# Mutating a nanobody against PhoU

The target was the phosphate-specific transport system accessory protein PhoU, from Pseudomonadota.

Target sequence: MNQADKPRVHISAQFNTELEGVRNDLMTMGGLVESQIEHAIEAALDGDSLRAEMAIELDVEVNDLERSIDEQCTRILVLRQPAAGDLRLVLATIKVTNDLERIGDEAVKIGRQAIELAEGGALESASARVRDLAGAVNSILKDSLDSFARLEVSDAATIILRDDDIDEAYTAAKKWLTGEIQAHPETLEASLAYLGILKSLERVGDHAANIAEQVIFLTRGVDVRHLDTLAVRDLVS

Starting nanobody, numbered sequentially along the chain: QLQLVESGGGLVQAGGSMRLSCAASRNIANLVMGWHRQAPGKQRELVAKILGSRTRYADSVKGRFTISRDNTKNTVYLQMNSLKVEDTAVYYCAALDFLLGIYYWGQGTQVTVSS

Predicted complex (target, then binder):
Amino acid sequence: MNQADKPRVHISAQFNTELEGVRNDLMTMGGLVESQIEHAIEAALDGDSLRAEMAIELDVEVNDLERSIDEQCTRILVLRQPAAGDLRLVLATIKVTNDLERIGDEAVKIGRQAIELAEGGALESASARVRDLAGAVNSILKDSLDSFARLEVSDAATIILRDDDIDEAYTAAKKWLTGEIQAHPETLEASLAYLGILKSLERVGDHAANIAEQVIFLTRGVDVRHLDTLAVRDLVS
Amino acid sequence: QLQLVESGGGLVQAGGSMRLSCAASRNIANLVMGWHRQAPGKQRELVAKILGSRTRYADSVKGRFTISRDNTKNTVYLQMNSLKVEDTAVYYCAALDFLLGIYYWGQGTQVTVSS
């Protein structure tokens, strides 16, 4: 078997076109989800209910693309019966699409909390912590999507490690907010909204890490064919 | 700034066909593109929209109208078949730049379906 040709050999030009279409739709969905998060966070930080409503409205487009990608992937599996690397690509695409849809759900939750903050009042120190965590989460999400687009394993491994830092930052922010509620009980409603936003951001980070794991799944399967048994055990270990 | 210019409207007999075009002043690949229409005395309504490979249609036009796009020409099309008198309206091209959260509208083109 020629290693250079086997994982990329497709039955027809139409099959290649179908795979490229799915990939392009996935990248479009990624951009939509990134925009949802950005709008939702900016709404929470600026008290802008109209931006929160944009984040919520965009979820319709995200869900429509998710359904379209699922339908395209299912059709490919049924009609083309792809093998090896192409099968892993389709399976990874389905899983990444699911993670993106879940990130969209979290963006909607953040948008709803932002509307509550716009009506009930903001807390500057809590806003600063949301801004910091959102910055890290936006960065990891963008990098995970770029890593998937380029199939870069080293980038994906780094992203998974960075998610640990996000989890620690979330834990610290939660602890601080709990102390704020204890010291200033009159801030309870605003503080609960910020806690919800912080939890949703942590969940976005988790989903970004899941996307990075799919890059490793997809690339490791391809790379294993080039490595002997001892090298494979070292890579997996 | 995004500019949208519609063309292709006019008078057509019921049962006939017509193709509307919307030329955009810049790249449309990352825009939600669509067509809306407003009949006399009615509110503007969505006719069709497209993002990526996904299209969505109003129930009243499903099976008769087809939205498509050519990203290399920054153009969106609405192919309207089996036209009915009820399709008489001003048709507007619309774009949502979801990165900026901004809607853009064309000037509209009149479609009149005569019996």
């Amino acid at each position: 078997m020629n290693q250079a040709d086997k994982p990329r050999v497709h039955i027809s030009a139409q099959f290649n076109t179908e795979l490229e279409g799915v990939r392009n739709d996935l990248m479009t969905m990624g951009g939509l989800v990134e925009s949802q998060i950005e709008h939702a966070i900016e709404a929470a930080l600026d008290g802008d209910s109209l931006r929160a409503e944009m984040a919520i409205e965009l979820d319709v487009e995200v869900n429509d693309l998710e359904r379209s990608i699922d339908e395209q992937c299912t059709r490919i599996l049924v009609l083309r019966q792809p093998a090896a690397g192409d099968l892993r690509l389709v399976l990874a695409t389905i899983k990444v699409t699911n993670d993106l849809e879940r990130i969209g759900d979290e963006a909607v939750k953040i948008g709803r909390q932002a509307i509550e903050l716009a009506e009930g009042g903001a807390l500057e120190s809590a806003s600063a912590r949301v801004r910091d965590l959102a910055g890290a989460v936006n960065s990891i999400l963008k990098d995970s999507l770029d890593s998937f687009a380029r199939l870069e394993v080293s980038d994906a491994a780094t992203i998974i490690l960075r998610d640990d830092d996000i989890d620690e930052a979330y834990t610290a922010a939660k602890k601080w907010l709990t102390g704020e509620i204890q010291a200033h009980p009159e801030t309870l409603e605003a503080s609960l909204a910020y806690l919800g936003i912080l939890k949703s951001l942590e969940r976005v980070g988790d989903h970004a890490a899941n996307i990075a794991e799919q890059v490793i799944f997809l690339t490791r399967g391809v790379d294993v064919r080039h490595l002997d048994t001892l090298a494979v055990r070292d890579l997996v270990s | 700034q995004l500019q949208l210019v519609e063309s292709g409207g006019g008078l057509v007999q019921a049962g006939g066909s017509m193709r509307l075009s919307c030329a955009a002043s810049r790249n449309i690949a990352n825009l939600v593109m669509g067509w809306h229409r407003q009949a006399p005395g009615k509110q503007r309504e969505l006719v069709a929209k497209i993002l990526g490979s996904r299209t969505r249609y109003a129930d009243s036009v499903k099976g008769r109208f087809t939205i498509s796009r050519d990203n290399t020409k920054n153009t969106v099309y609405l192919q309207m078949n089996s036209l009915k008198v009820e399709d008489t309206a001003v048709y507007y091209c619309a774009a949502l730049d979801f990165l900026l959260g901004i809607y853009y509208w064309g000037q509209g083109t009149q479609v009149t379906v005569s019996s």

All structures and binding effects here were predicted by computation, and none was measured in an experiment.

1. The first mutant, F98Y+L99R, changed the nanobody's CDR3 loop. Phe98 lay against PhoU's Gly31, Leu32 and Leu58 and made a backbone hydrogen bond to His39, while Leu99 grazed the target's Gly31, Ser35 and His39. The result was a large predicted gain, and the mutant became the incumbent, the design to build on. Tyr98 kept all but the Gly31 contact, and Arg99 only brushed PhoU's Ser35 and His39. These contacts did not explain the gain, and neither mutation could be credited alone.

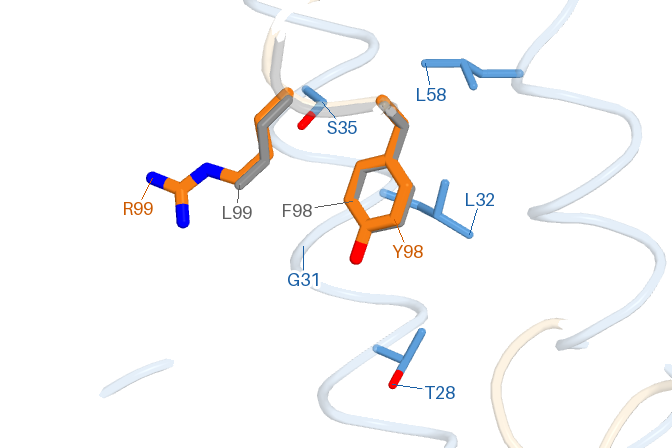
F98Y+L99R near PhoU's Leu32, Ser35 and Leu58, with old side chains gray, new ones orange and target residues blue. Only one of the repeated predictions is pictured each time, with dashes for its possible hydrogen bonds; the text goes by what most predictions agree on, which may be fewer bonds.

2. S53G+G101A replaced Ser53 in CDR2, which hydrogen-bonded to PhoU's Asp25 and Gln72, and Gly101 in CDR3, which skimmed the target's His39 and Met54. The modelled interface deteriorated sharply. Gly53 lost the hydrogen bonds, and Ala101 pressed against PhoU's His39. Missing polar contacts, crowding around CDR3 or both may have been responsible.

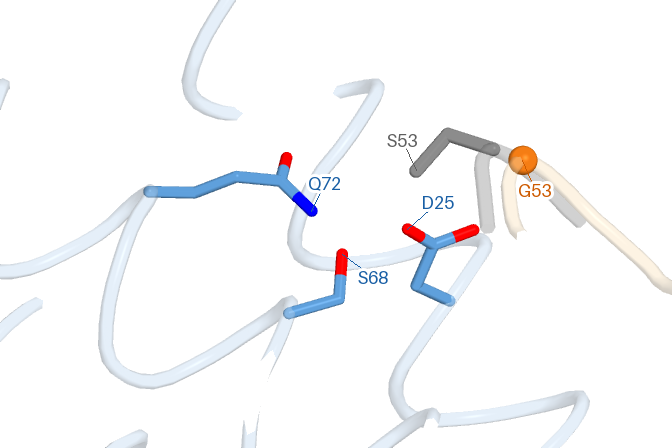
S53G beside PhoU's Asp25, Ser68 and Gln72.

3. G52D+R56S altered CDR2, where Gly52 lightly touched PhoU's Asp25, and Arg56 formed a salt bridge with the target's Asp64 while sitting near its like-charged Arg67. The pair was computed to be strongly unfavorable. No reliable bound structure emerged. Both mutations made the loop more negative, which plausibly suited this acidic surface poorly.

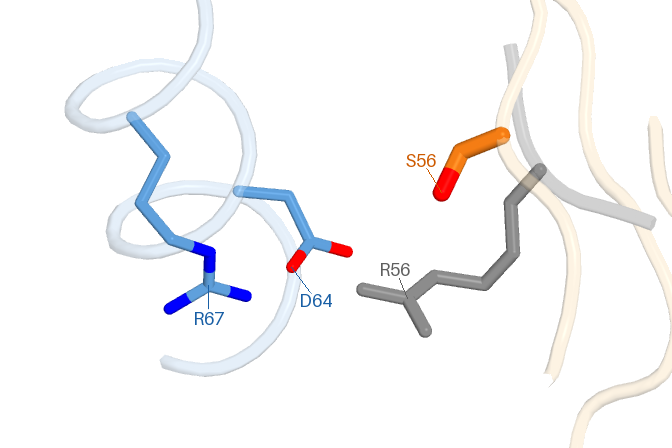
R56S with PhoU's Asp64 and Arg67.

4. G52K+Y98H exchanged the same glycine, along with the tyrosine resting on PhoU's Leu32 and Leu58. This mutant was predicted to bind more weakly. Lys52 reached the target's Thr28, and His98 kept the tyrosine's contacts while adding hydrogen bonds to PhoU's Ser35. Elsewhere, the nanobody's Val32 lost its packing against the target's Glu61, and Ser53 in CDR2 lost a hydrogen bond to PhoU's Asp25. Those losses may have outweighed the additions.

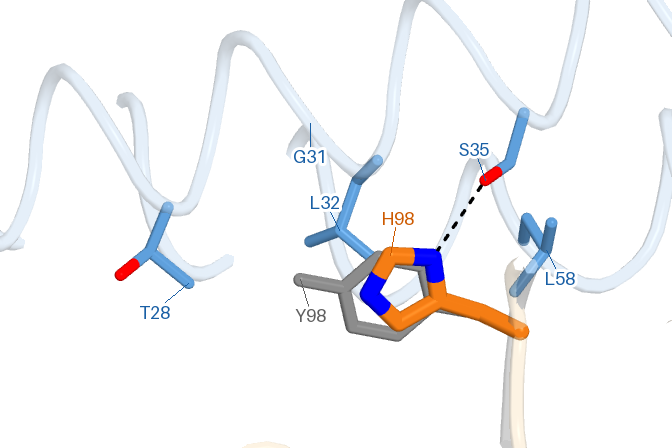
Y98H among PhoU's Leu32, Ser35 and Leu58.

5. In Y98W+R99M, tryptophan took the tyrosine's place on the target's leucine pair, and methionine replaced the arginine brushing PhoU's Ser35 and His39. A large predicted loss followed. Trp98 retained the tyrosine's contacts and added the target's Gly31 and Ser35, while Met99 stayed peripheral. The contacts offered no clear cause, though the bulkier ring or the lost positive charge could have mattered.

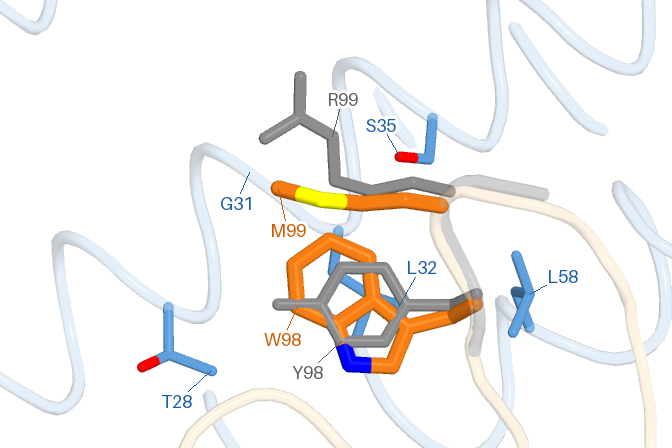
Y98W+R99M facing PhoU's Gly31, Leu32, Ser35 and Leu58.

6. Y98N changed only the tyrosine that covered PhoU's Leu32 and Leu58. It was predicted to destabilize the complex severely, and the nanobody could not be placed with confidence. A short, polar amide probably could not cover two hydrophobic side chains as an aromatic ring did.

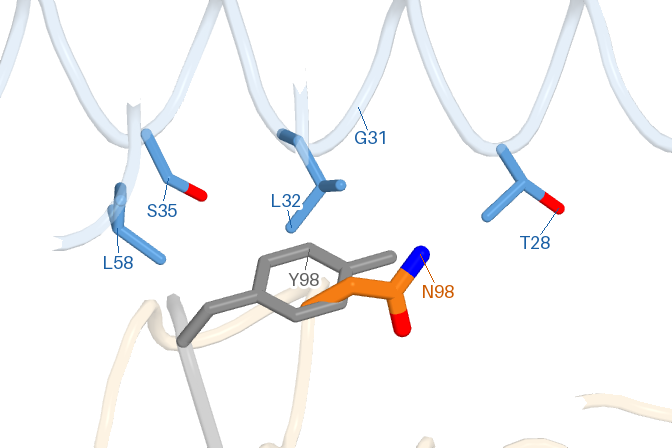
Y98N near PhoU's Leu32 and Leu58.

7. V32A shortened the CDR1 valine that leaned on PhoU's Glu61. Binding was predicted to be much weaker, with no dependable pose to inspect. Valine's branched side chain may have filled space at the interface or supported the nanobody's own loops.

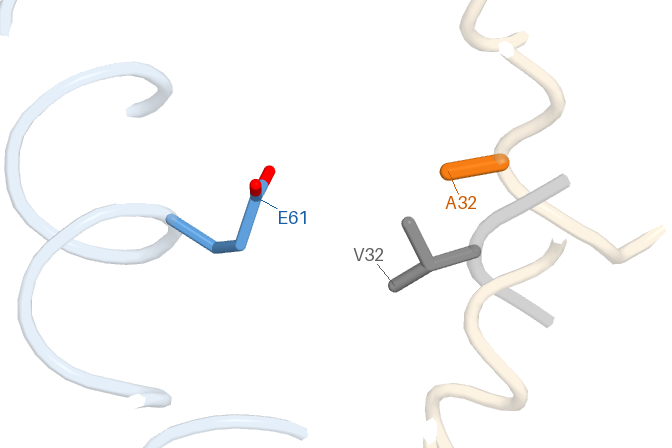
V32A opposite PhoU's Glu61.

8. N30S+G101F involved two marginal contacts: Asn30 in CDR1 with PhoU's Thr28, and Gly101 in CDR3 with PhoU's His39 and Met54. The combination was computed to be highly unfavorable and left the binding geometry uncertain. A phenyl ring may not have fitted where glycine sat, although the serine's share was unknown.

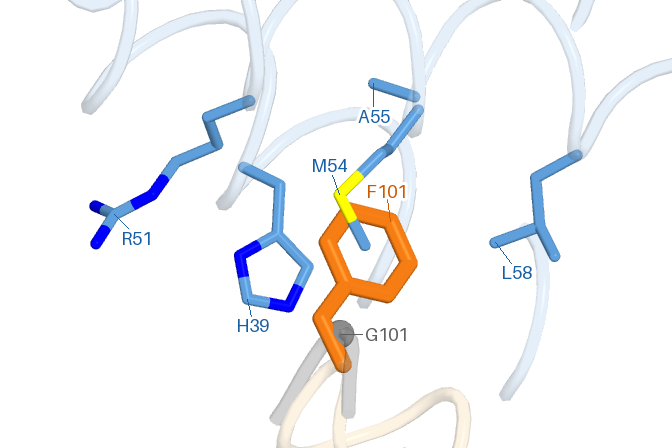
G101F near PhoU's His39, Arg51 and Met54.

9. Y98K+G101W swapped the tyrosine on PhoU's leucines for lysine, and the glycine beside PhoU's His39 and Met54 for tryptophan. The predicted loss was large, and no convincing complex formed in the model. A charge on a hydrophobic patch and added bulk in the loop were both plausible causes.

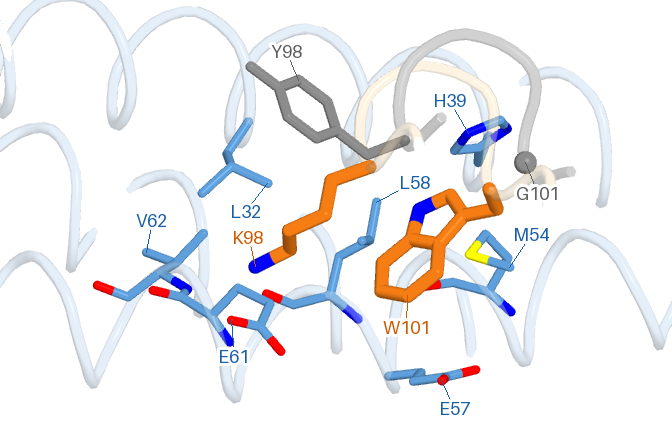
Y98K+G101W laid onto the incumbent's pose, with PhoU's Leu32, His39, Met54 and Leu58.

10. G101V mutated the glycine skimming PhoU's His39 and Met54, and nothing else. This was predicted to destabilize the complex greatly, and the new contacts could not be trusted. The position may have lacked room for a side chain or needed a backbone shape that glycine adopts most easily. Either would fit the earlier alanine, phenylalanine and tryptophan mutants.

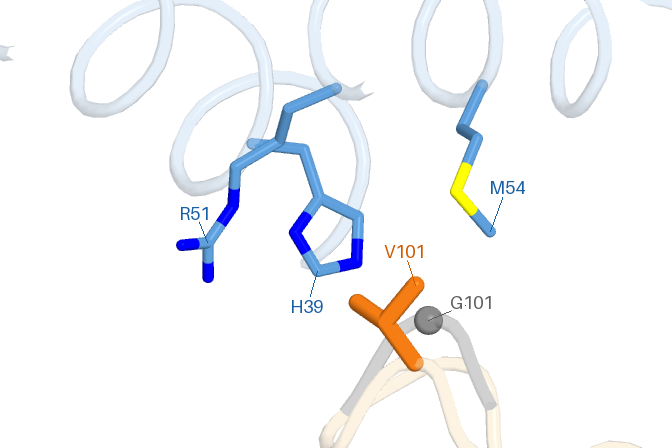
G101V beside PhoU's His39, Arg51 and Met54.

11. L51V trimmed a CDR2 leucine that sat against PhoU's Thr28 and Leu32. Predicted binding was essentially unchanged, and the incumbent stayed. Val51 made only glancing contact with the target's Thr28, Leu32, Glu61 and Leu65, suggesting that close packing here contributed little.

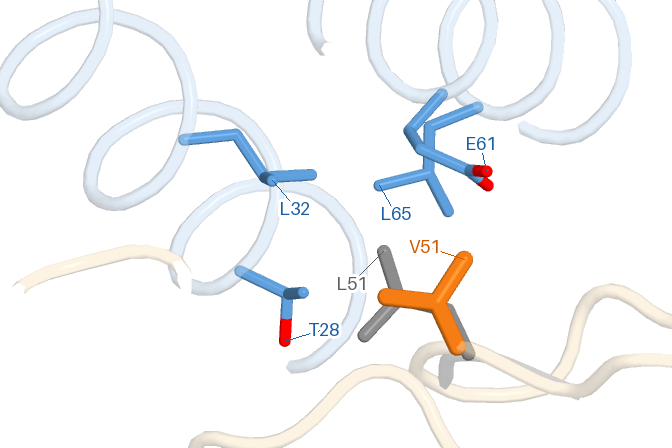
L51V among PhoU's Thr28, Leu32, Glu61 and Leu65.

12. S53K put lysine in place of the serine hydrogen-bonded to PhoU's Asp25 and Gln72. The modelled interface deteriorated. Lys53 merely grazed the target's Gly21, Asp25 and Gln72, although the nanobody's Arg54 gained a salt bridge with PhoU's Asp64. A long, flexible side chain apparently could not replace serine's short-range hydrogen bonds, even with an opposite charge nearby.

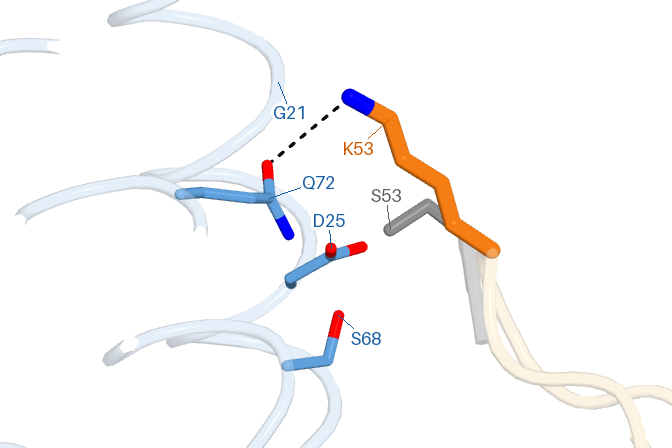
S53K near PhoU's Gly21, Asp25 and Gln72.

13. R56W replaced the arginine that paired with PhoU's Asp64 and lay close to its Arg67. The mutant was predicted to bind more tightly and became the incumbent. Trp56 settled against the target's Asp64 and Leu65. The nanobody's Lys49 gained a salt bridge to that aspartate, and its Arg54 shifted away to pair with PhoU's Asp25. The nanobody also gave up Val32's packing and a Ser53 hydrogen bond. Broad ring packing, relief of charge repulsion and the new salt bridges probably more than compensated.

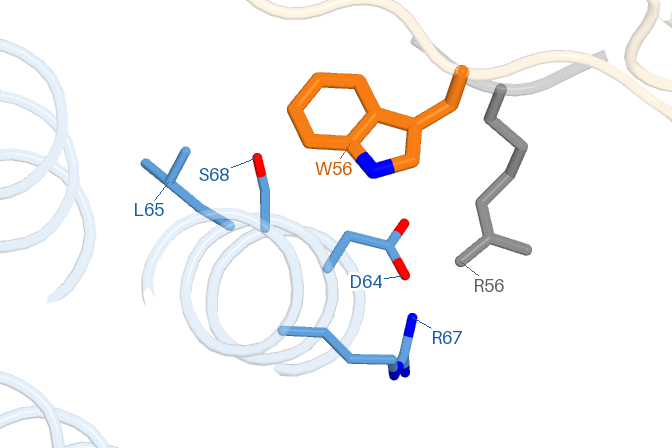
R56W with PhoU's Asp64, Leu65, Arg67 and Ser68.

14. R99S+G101S placed serines at two lightly engaged positions in the new incumbent: Arg99, near PhoU's Gly31, Ser35 and His39, and Gly101, near PhoU's His39 and Met54. The change was computed to be very unfavorable, with no well-defined binding mode. Losing the glycine could have sufficed, given G101V, but a role for the arginine remained possible.

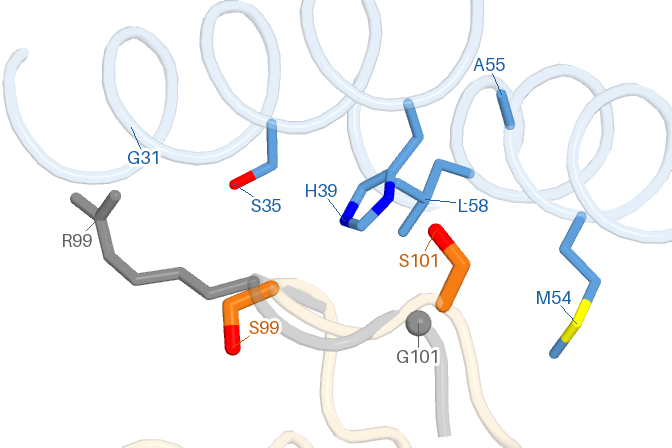
R99S+G101S alongside PhoU's Gly31, Ser35, His39 and Met54.

15. L96I+Y98T changed two CDR3 residues, the leucine against PhoU's Met54 and the tyrosine against its Gly31, Leu32 and Leu58. A steep predicted loss resulted, and the nanobody's placement was unresolved. Removing the aromatic ring was a likely cause, as with Y98N, while isoleucine's effect could not be separated.

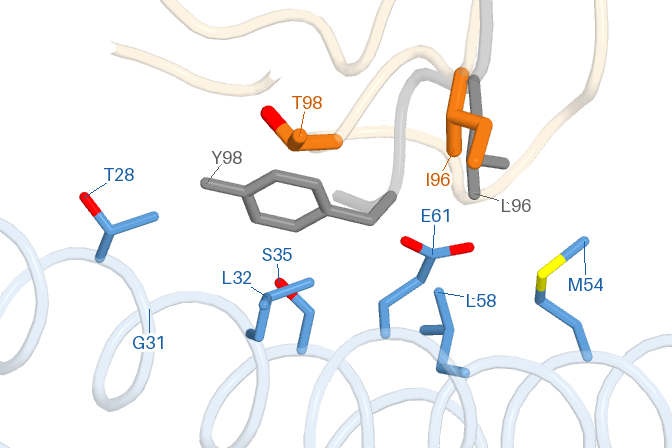
L96I+Y98T laid onto the incumbent's pose, with PhoU's Gly31, Leu32, Met54 and Leu58.

16. L51W enlarged the leucine that now rested on PhoU's Thr28. The mutant was predicted to bind far more weakly and yielded no credible bound arrangement. Since valine had been tolerated in the previous incumbent, the site seemed to accept a smaller side chain but lack room for tryptophan.

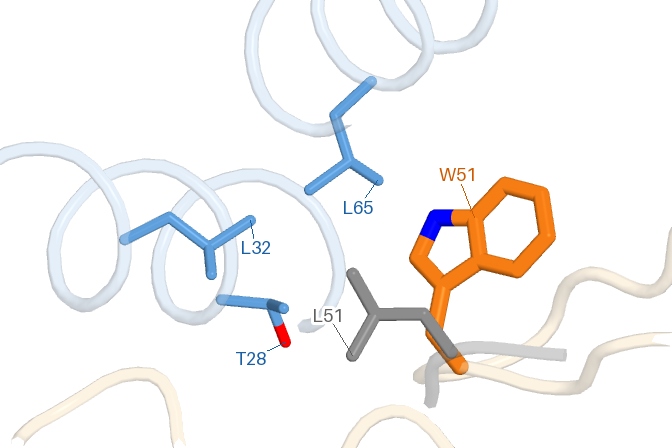
L51W near PhoU's Thr28, Leu32 and Leu65.

The best design overall was mutant 13, carrying F98Y+L99R+R56W. It had a confidently modelled interface and showed a large predicted gain over the start.

Final sequence: QLQLVESGGGLVQAGGSMRLSCAASRNIANLVMGWHRQAPGKQRELVAKILGSRTWYADSVKGRFTISRDNTKNTVYLQMNSLKVEDTAVYYCAALDYRLGIYYWGQGTQVTVSS

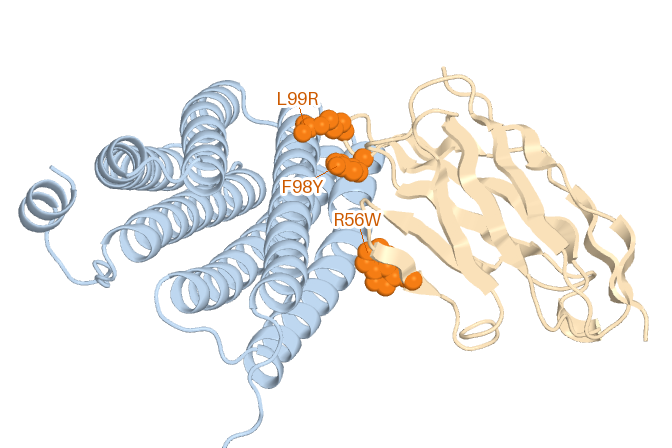
The final complex, with PhoU pale blue, the nanobody pale orange and the side chains changed by F98Y+L99R+R56W as orange spheres.

Against these PhoU helices, the predictions favor a CDR3 that covers the hydrophobic patch, with an aromatic ring at position 98 over the target's Leu32 and Leu58. Tyr98 paired with Arg99 fared best, while the nanobody's Leu96 covered PhoU's Met54. In CDR2, they favor tryptophan at 56 against the target's Asp64 and Leu65, with the positive Lys49 and Arg54 meeting PhoU's acidic Glu61, Asp64 and Asp25, although neither of those two nanobody residues was mutated.

The predictions also favor keeping the nanobody's Gly101, Val32 and Ser53, plus a modest aliphatic side chain at 51. They argue against small polar or charged residues at 98, added bulk at 51 or 101 and, more tentatively, replacing Gly52 or making CDR2 more negative.